Mutating a nanobody against a Methanoculleus monooxygenase family protein

The binder covers a strand near the target's C-terminus, the proline-containing loop leading into it, and parts of a neighbouring strand and helical segments. The target is an antibiotic biosynthesis monooxygenase family protein from an unclassified Methanoculleus, and the binder is a nanobody (VHH).

Target sequence: MAVARMSTWKFRPGQRDAALEVISKKGDDAERMQGFRGYLFLMSPEDQDAAILITLWEDEESLQASRESIFKEAVQDIERYTASPPDVKALHVHSADIPPIAPELARPA

Starting nanobody: QVQLQESGGGLVQPGGSLRLSCAASGRTLSLFNVSWFRQAPGKEREFVAVAYALIPFTFYADSVQGRFTVSRDDAKNTVYLQMNSLKPEDTAVYYCAIQDISKLSTDYDYWGQGTQVTVSS

However believable they seem, all structures and binding effects here are computed, not measured. Numbering runs sequentially along each chain and follows no antibody scheme. Each mutant is made from, and compared with, the template, meaning the best design so far.

At the start, the nanobody's CDR2 lies between the target's helical residues Arg67 to Glu79 and its Thr82 to Ala90 stretch, while CDR3 runs along target Lys89 to Leu91.

1. What does L104P do in CDR3? Predicted affinity falls. Binder Leu104 rests against target Leu91, whereas the proline mutant cannot be placed reliably on the target. Proline may both give up that hydrophobic contact and distort a loop whose neighbouring backbone hydrogen-bonds to target Lys89.

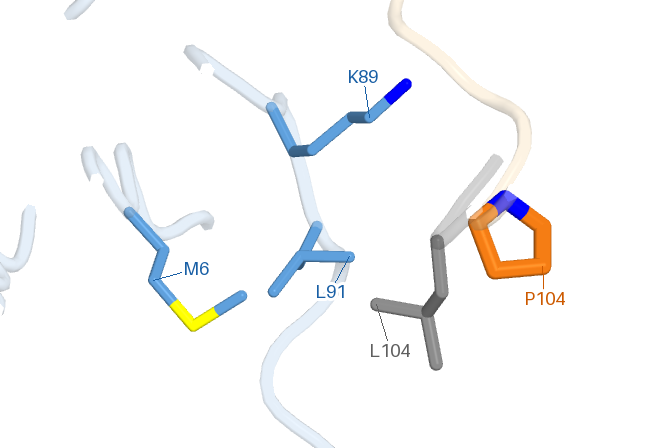
L104P near target Met6, Lys89 and Leu91, with the old side chain in gray, the new one in orange and target residues in blue. Throughout, dashed lines are the polar contacts of just the one model drawn; the text counts only contacts that most of the models share.

2. How does L54P fare in CDR2? This mutant is a far poorer predicted binder. Binder Leu54 lies against target Val88, Lys89 and Ala90, and its backbone hydrogen-bonds to Arg5. No dependable arrangement emerges for the mutant, so the cause is an inference: proline's ring probably restricts the backbone and cannot match leucine's reach.

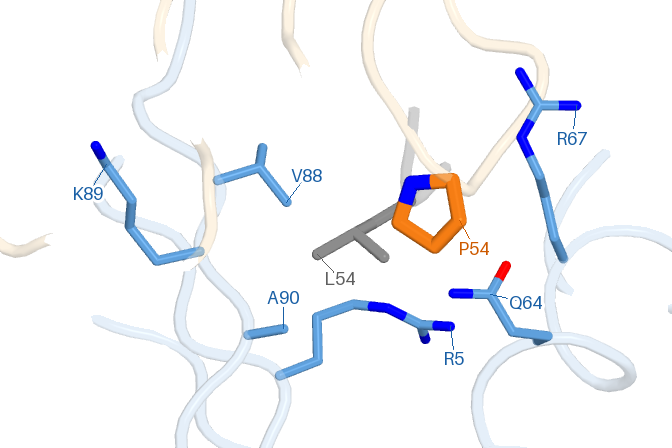
L54P, laid onto the template's pose, with target Arg5, Arg67, Val88, Lys89 and Ala90.

3. What follows from Y52T, also in CDR2? Predicted affinity is much lower. Binder Tyr52 covers target Pro86 and Val88, hydrogen-bonds to the Pro86 backbone, and bonds through its own backbone to Arg67. The mutant's binding geometry is uncertain. Threonine retains a hydroxyl, but is presumably too short to stand in for the ring.

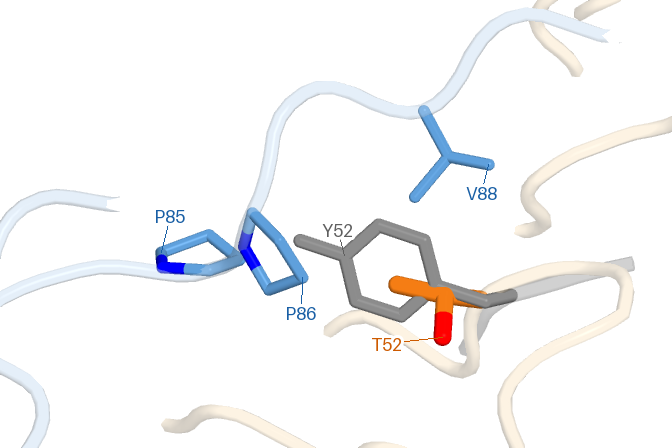
Y52T beside target Pro85, Pro86 and Val88.

4. How does I101F in CDR3 compare? It is superior by the score and becomes the template. Binder residue 101 keeps its backbone-to-backbone hydrogen bond with target Ala90, and the new ring also settles against that alanine, whose small side chain probably leaves room for it. Elsewhere, binder Gln65 gains a hydrogen bond to target Glu79.

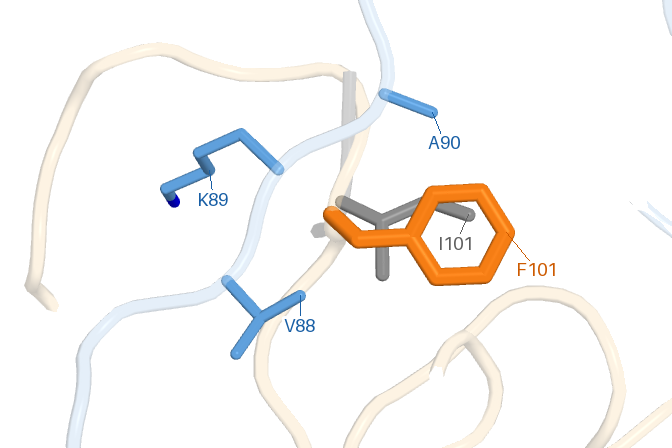
I101F with target Val88, Lys89 and Ala90.

5. What happens when F59Y adds a hydroxyl in CDR2? Predicted affinity falls sharply. Binder Phe59 lies across target Glu79 and the loop from Thr82 to Pro85. Tyrosine gains hydrogen bonds to the Ala83 and Ser84 backbone but stops packing against Glu79 and Ala83, and binder Gln65 loses its bond to Glu79. The new bonds apparently do not repay the disturbed fit and the cost of taking a hydroxyl out of water.

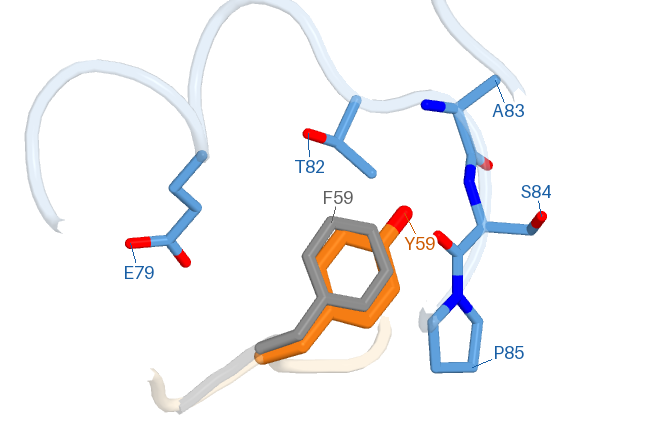
F59Y against target Glu79 and Thr82 to Pro85.

6. What is the effect of T58D, one position earlier? The mutant is expected to be a much weaker binder. The backbone of binder Thr58 hydrogen-bonds to target Gln76, while aspartate loses that bond and only grazes Glu79, a like charge that may repel it. Binder Phe57 gains contact with target Ile78, but binder Ile55 and Gln65 lose their links to target Arg5 and Glu79, respectively.

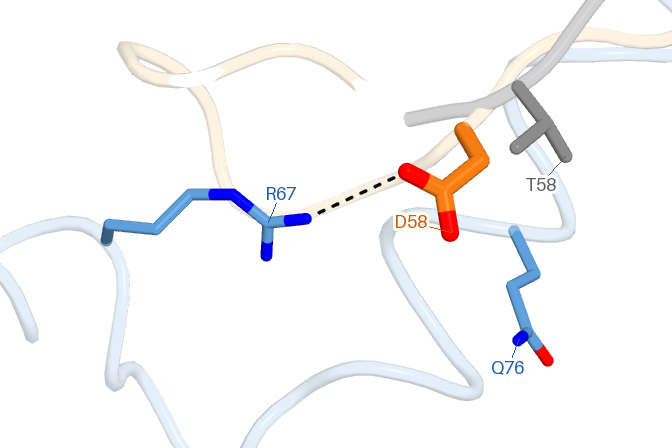
T58D near target Arg67 and Gln76.

7. What does S102W do in CDR3? Predicted affinity rises, and the template now carries I101F/S102W. Binder Ser102 hardly reaches target Ala90, whereas tryptophan spreads over Glu60, Ala90, Leu91 and His92. Covering this extra surface is the likely benefit, and it comes despite the loss of the bond from binder Gln65 to target Glu79.

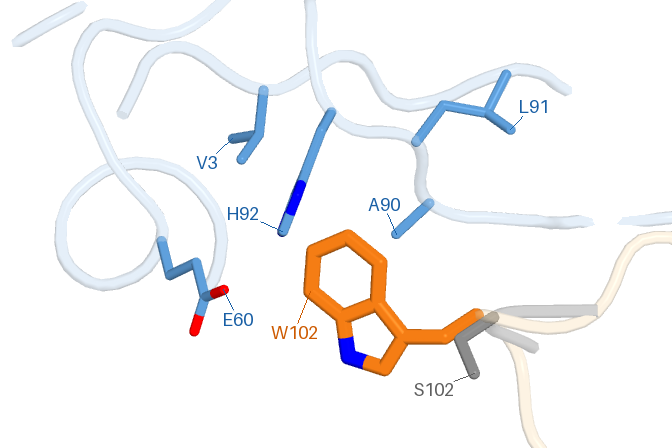
S102W among target Val3, Glu60, Ala90, Leu91 and His92.

8. How does F59M, exchanging a ring for a flexible chain, turn out? It is far inferior by the score. Methionine keeps binder Phe59's contacts with target Glu79, Thr82, Ser84 and Pro85 but misses Ala83. That is a small change in contacts for so large an effect, which suggests that the flat, rigid ring matters as well as its hydrophobicity.

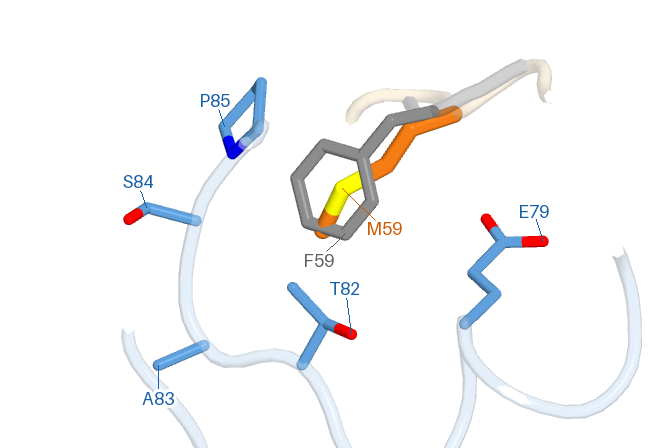
F59M with target Glu79, Thr82, Ala83, Ser84 and Pro85.

9. What does F59Y do on the template containing Trp102? Predicted affinity is again much lower. This time the modelled complex is too uncertain to say what replaces binder Phe59's contacts with target Glu79 and Thr82 to Pro85. Together, the tyrosine and methionine mutants suggest a site suited to an aromatic ring without a polar tip.

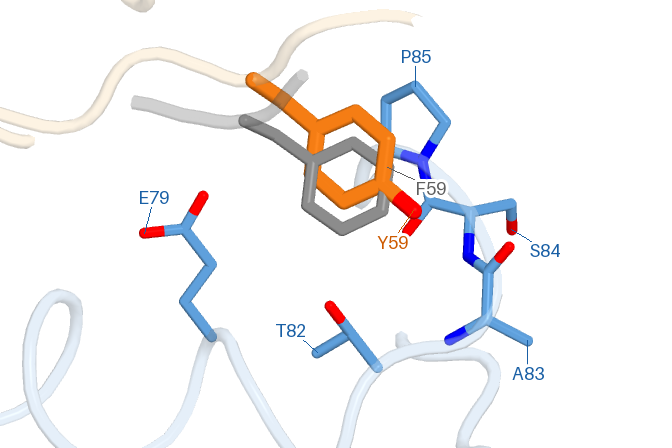
F59Y beside target Glu79 and the loop from Thr82 to Pro85.

10. And how does T58D fare on this template? It is a poorer predicted binder. Binder residue 58 again trades its backbone hydrogen bond to target Gln76 for a glancing contact with Glu79. No other contacts are lost this time, which may be why the penalty is smaller.

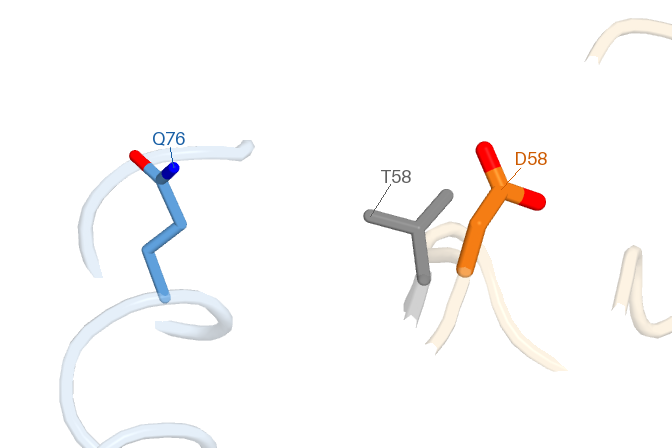
T58D next to target Gln76.

11. What comes of N33D in CDR1? Predicted affinity is about the same, and the template keeps Asn33. That asparagine hydrogen-bonds to the backbone of target Val88, while aspartate, lacking the amide donor, merely brushes it. New hydrogen bonds from binder Gln65 to target Glu79 and from the binder's Asp100 backbone to target Lys89 may offset the loss.

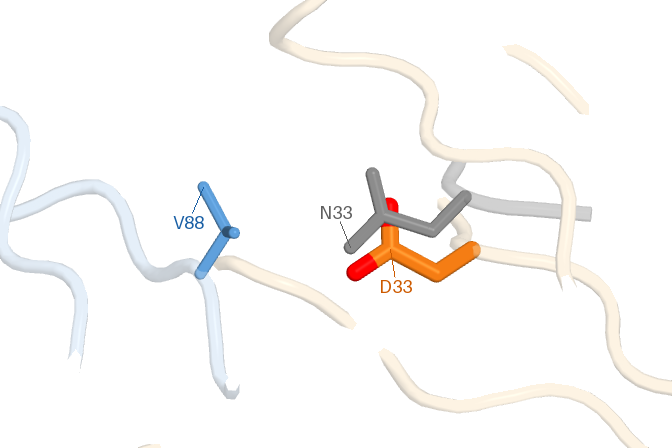
N33D beside target Val88.

12. What happens when I55V removes one carbon from CDR2? Predicted affinity falls steeply. Binder Ile55 fits against target Arg5, Trp9 and Val88, with a backbone hydrogen bond to Arg67; valine retains only the Arg5 contact. Binder Pro56 also parts from target Lys72, and binder Phe57 from target Glu79. Isoleucine's extra length seems to help seat this whole stretch of the loop.

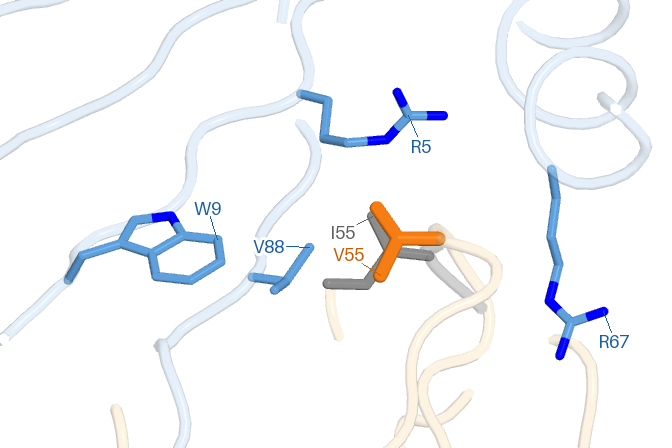
I55V among target Arg5, Trp9, Arg67 and Val88.

13. How does K103Y in CDR3 compare? The mutant is inferior by the score. Lysine and tyrosine at binder position 103 make the same backbone hydrogen bond to target Lys89, so the contacts leave the difference unexplained.

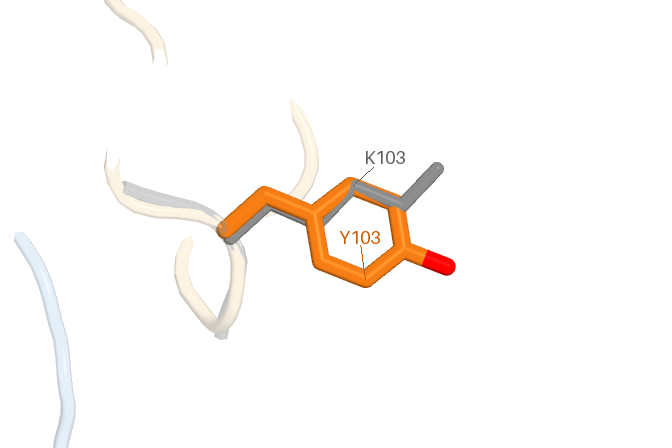
K103Y, with no target residue close enough to be drawn.

14. What is the result of W102N? It is expected to be a weaker binder. Binder Trp102 covers target Glu60, Ala90, Leu91 and His92, and asparagine replaces all this with a hydrogen bond to the Ala90 backbone. The binder's Asp100 backbone also gains a bond to target Lys89, but these polar links appear to be worth less than the indole's broad contact.

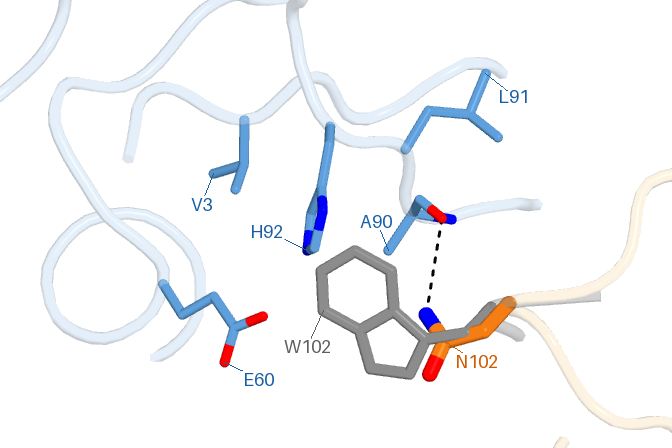
W102N with target Val3, Glu60, Ala90, Leu91 and His92.

15. What about W102Q, with its longer amide side chain? Predicted affinity is lower here too. Glutamine at binder position 102 only skims target Ala90 and gives up the rest of tryptophan's patch. Serine, asparagine and glutamine all trail tryptophan, consistent with a preference for a large, flat side chain.

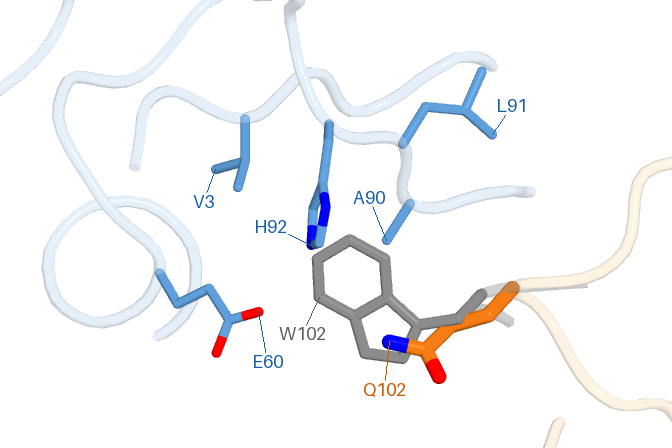
W102Q near target Val3, Glu60 and Ala90 to His92.

16. How does P56A/T106R, changing CDR2 and CDR3 together, fare? It is a better predicted binder, and both mutations enter the template. Binder Ala56 keeps proline's contacts with target Arg67 and Lys72, loses those with Ile70 and Val75, and gains a backbone hydrogen bond to Gln76, possibly through the amide hydrogen that proline lacks. Binder Arg106 lies against target Asp87 as threonine does, and adds a salt bridge to it. Either mutation could help, but neither is tested alone.

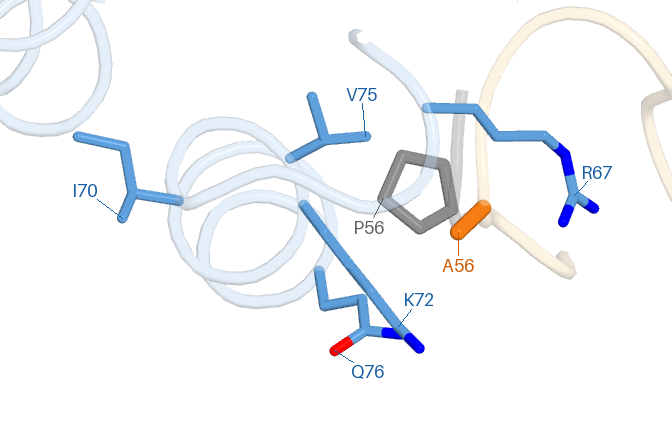
P56A with target Arg67, Ile70, Lys72, Val75 and Gln76.

17. What does A53S do in CDR2? Predicted affinity is essentially unchanged, so the template keeps Ala53. Both binder residues hydrogen-bond to target Arg67 through the backbone, and the serine hydroxyl adds no contact. The binder's Asp100 backbone gains a bond to target Lys89 without evident benefit.

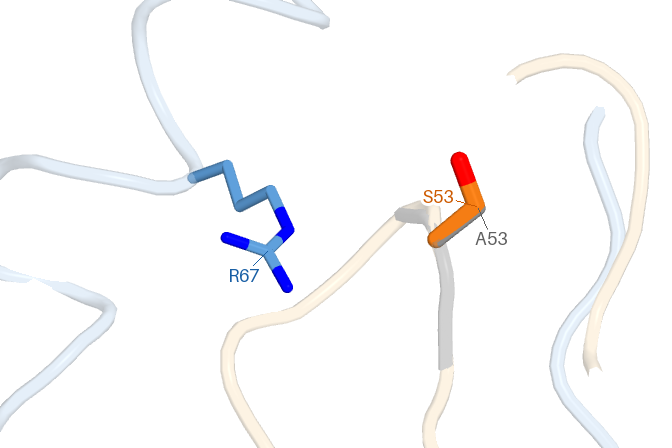
A53S beside target Arg67.

The best design overall is mutant 16, carrying P56A/I101F/S102W/T106R. Its predicted affinity is far higher than that of the starting nanobody, and its interface is modelled with confidence.

Final nanobody: QVQLQESGGGLVQPGGSLRLSCAASGRTLSLFNVSWFRQAPGKEREFVAVAYALIAFTFYADSVQGRFTVSRDDAKNTVYLQMNSLKPEDTAVYYCAIQDFWKLSRDYDYWGQGTQVTVSS

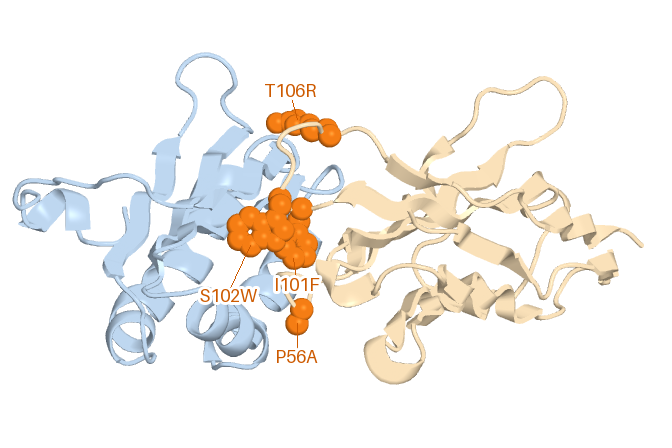
The final complex, with the target in pale blue, the binder in pale orange and the side chains changed by P56A/I101F/S102W/T106R as orange spheres.

Against this target, the predictions favor a closely fitted, largely hydrophobic CDR2. Binder Tyr52 supplies a ring and a hydrogen bond at target Pro86, Leu54 an aliphatic chain along target Val88 to Ala90, and Ile55 the reach to meet target Trp9 and Val88. Binder Phe59 provides a plain aromatic face for the target's Thr82 to Pro85 loop. Binder Phe57 also makes broad contact, though no mutant tests it.

In CDR3, the predictions favor large aromatics: phenylalanine at 101 over target Ala90, and tryptophan at 102 extending to target Glu60 and His92, with binder Lys103 and Leu104 retained. Binder Arg106, facing target Asp87, is favored in combination with Ala56. The changes to avoid in the binder are proline at 54 or 104, shorter side chains at 52 or 55, aspartate at 58, tyrosine or methionine at 59, tyrosine at 103, and smaller polar residues at 102. At both 59 and 102, a well-fitted ring is predicted to be worth more than new hydrogen bonds gained at the expense of packing.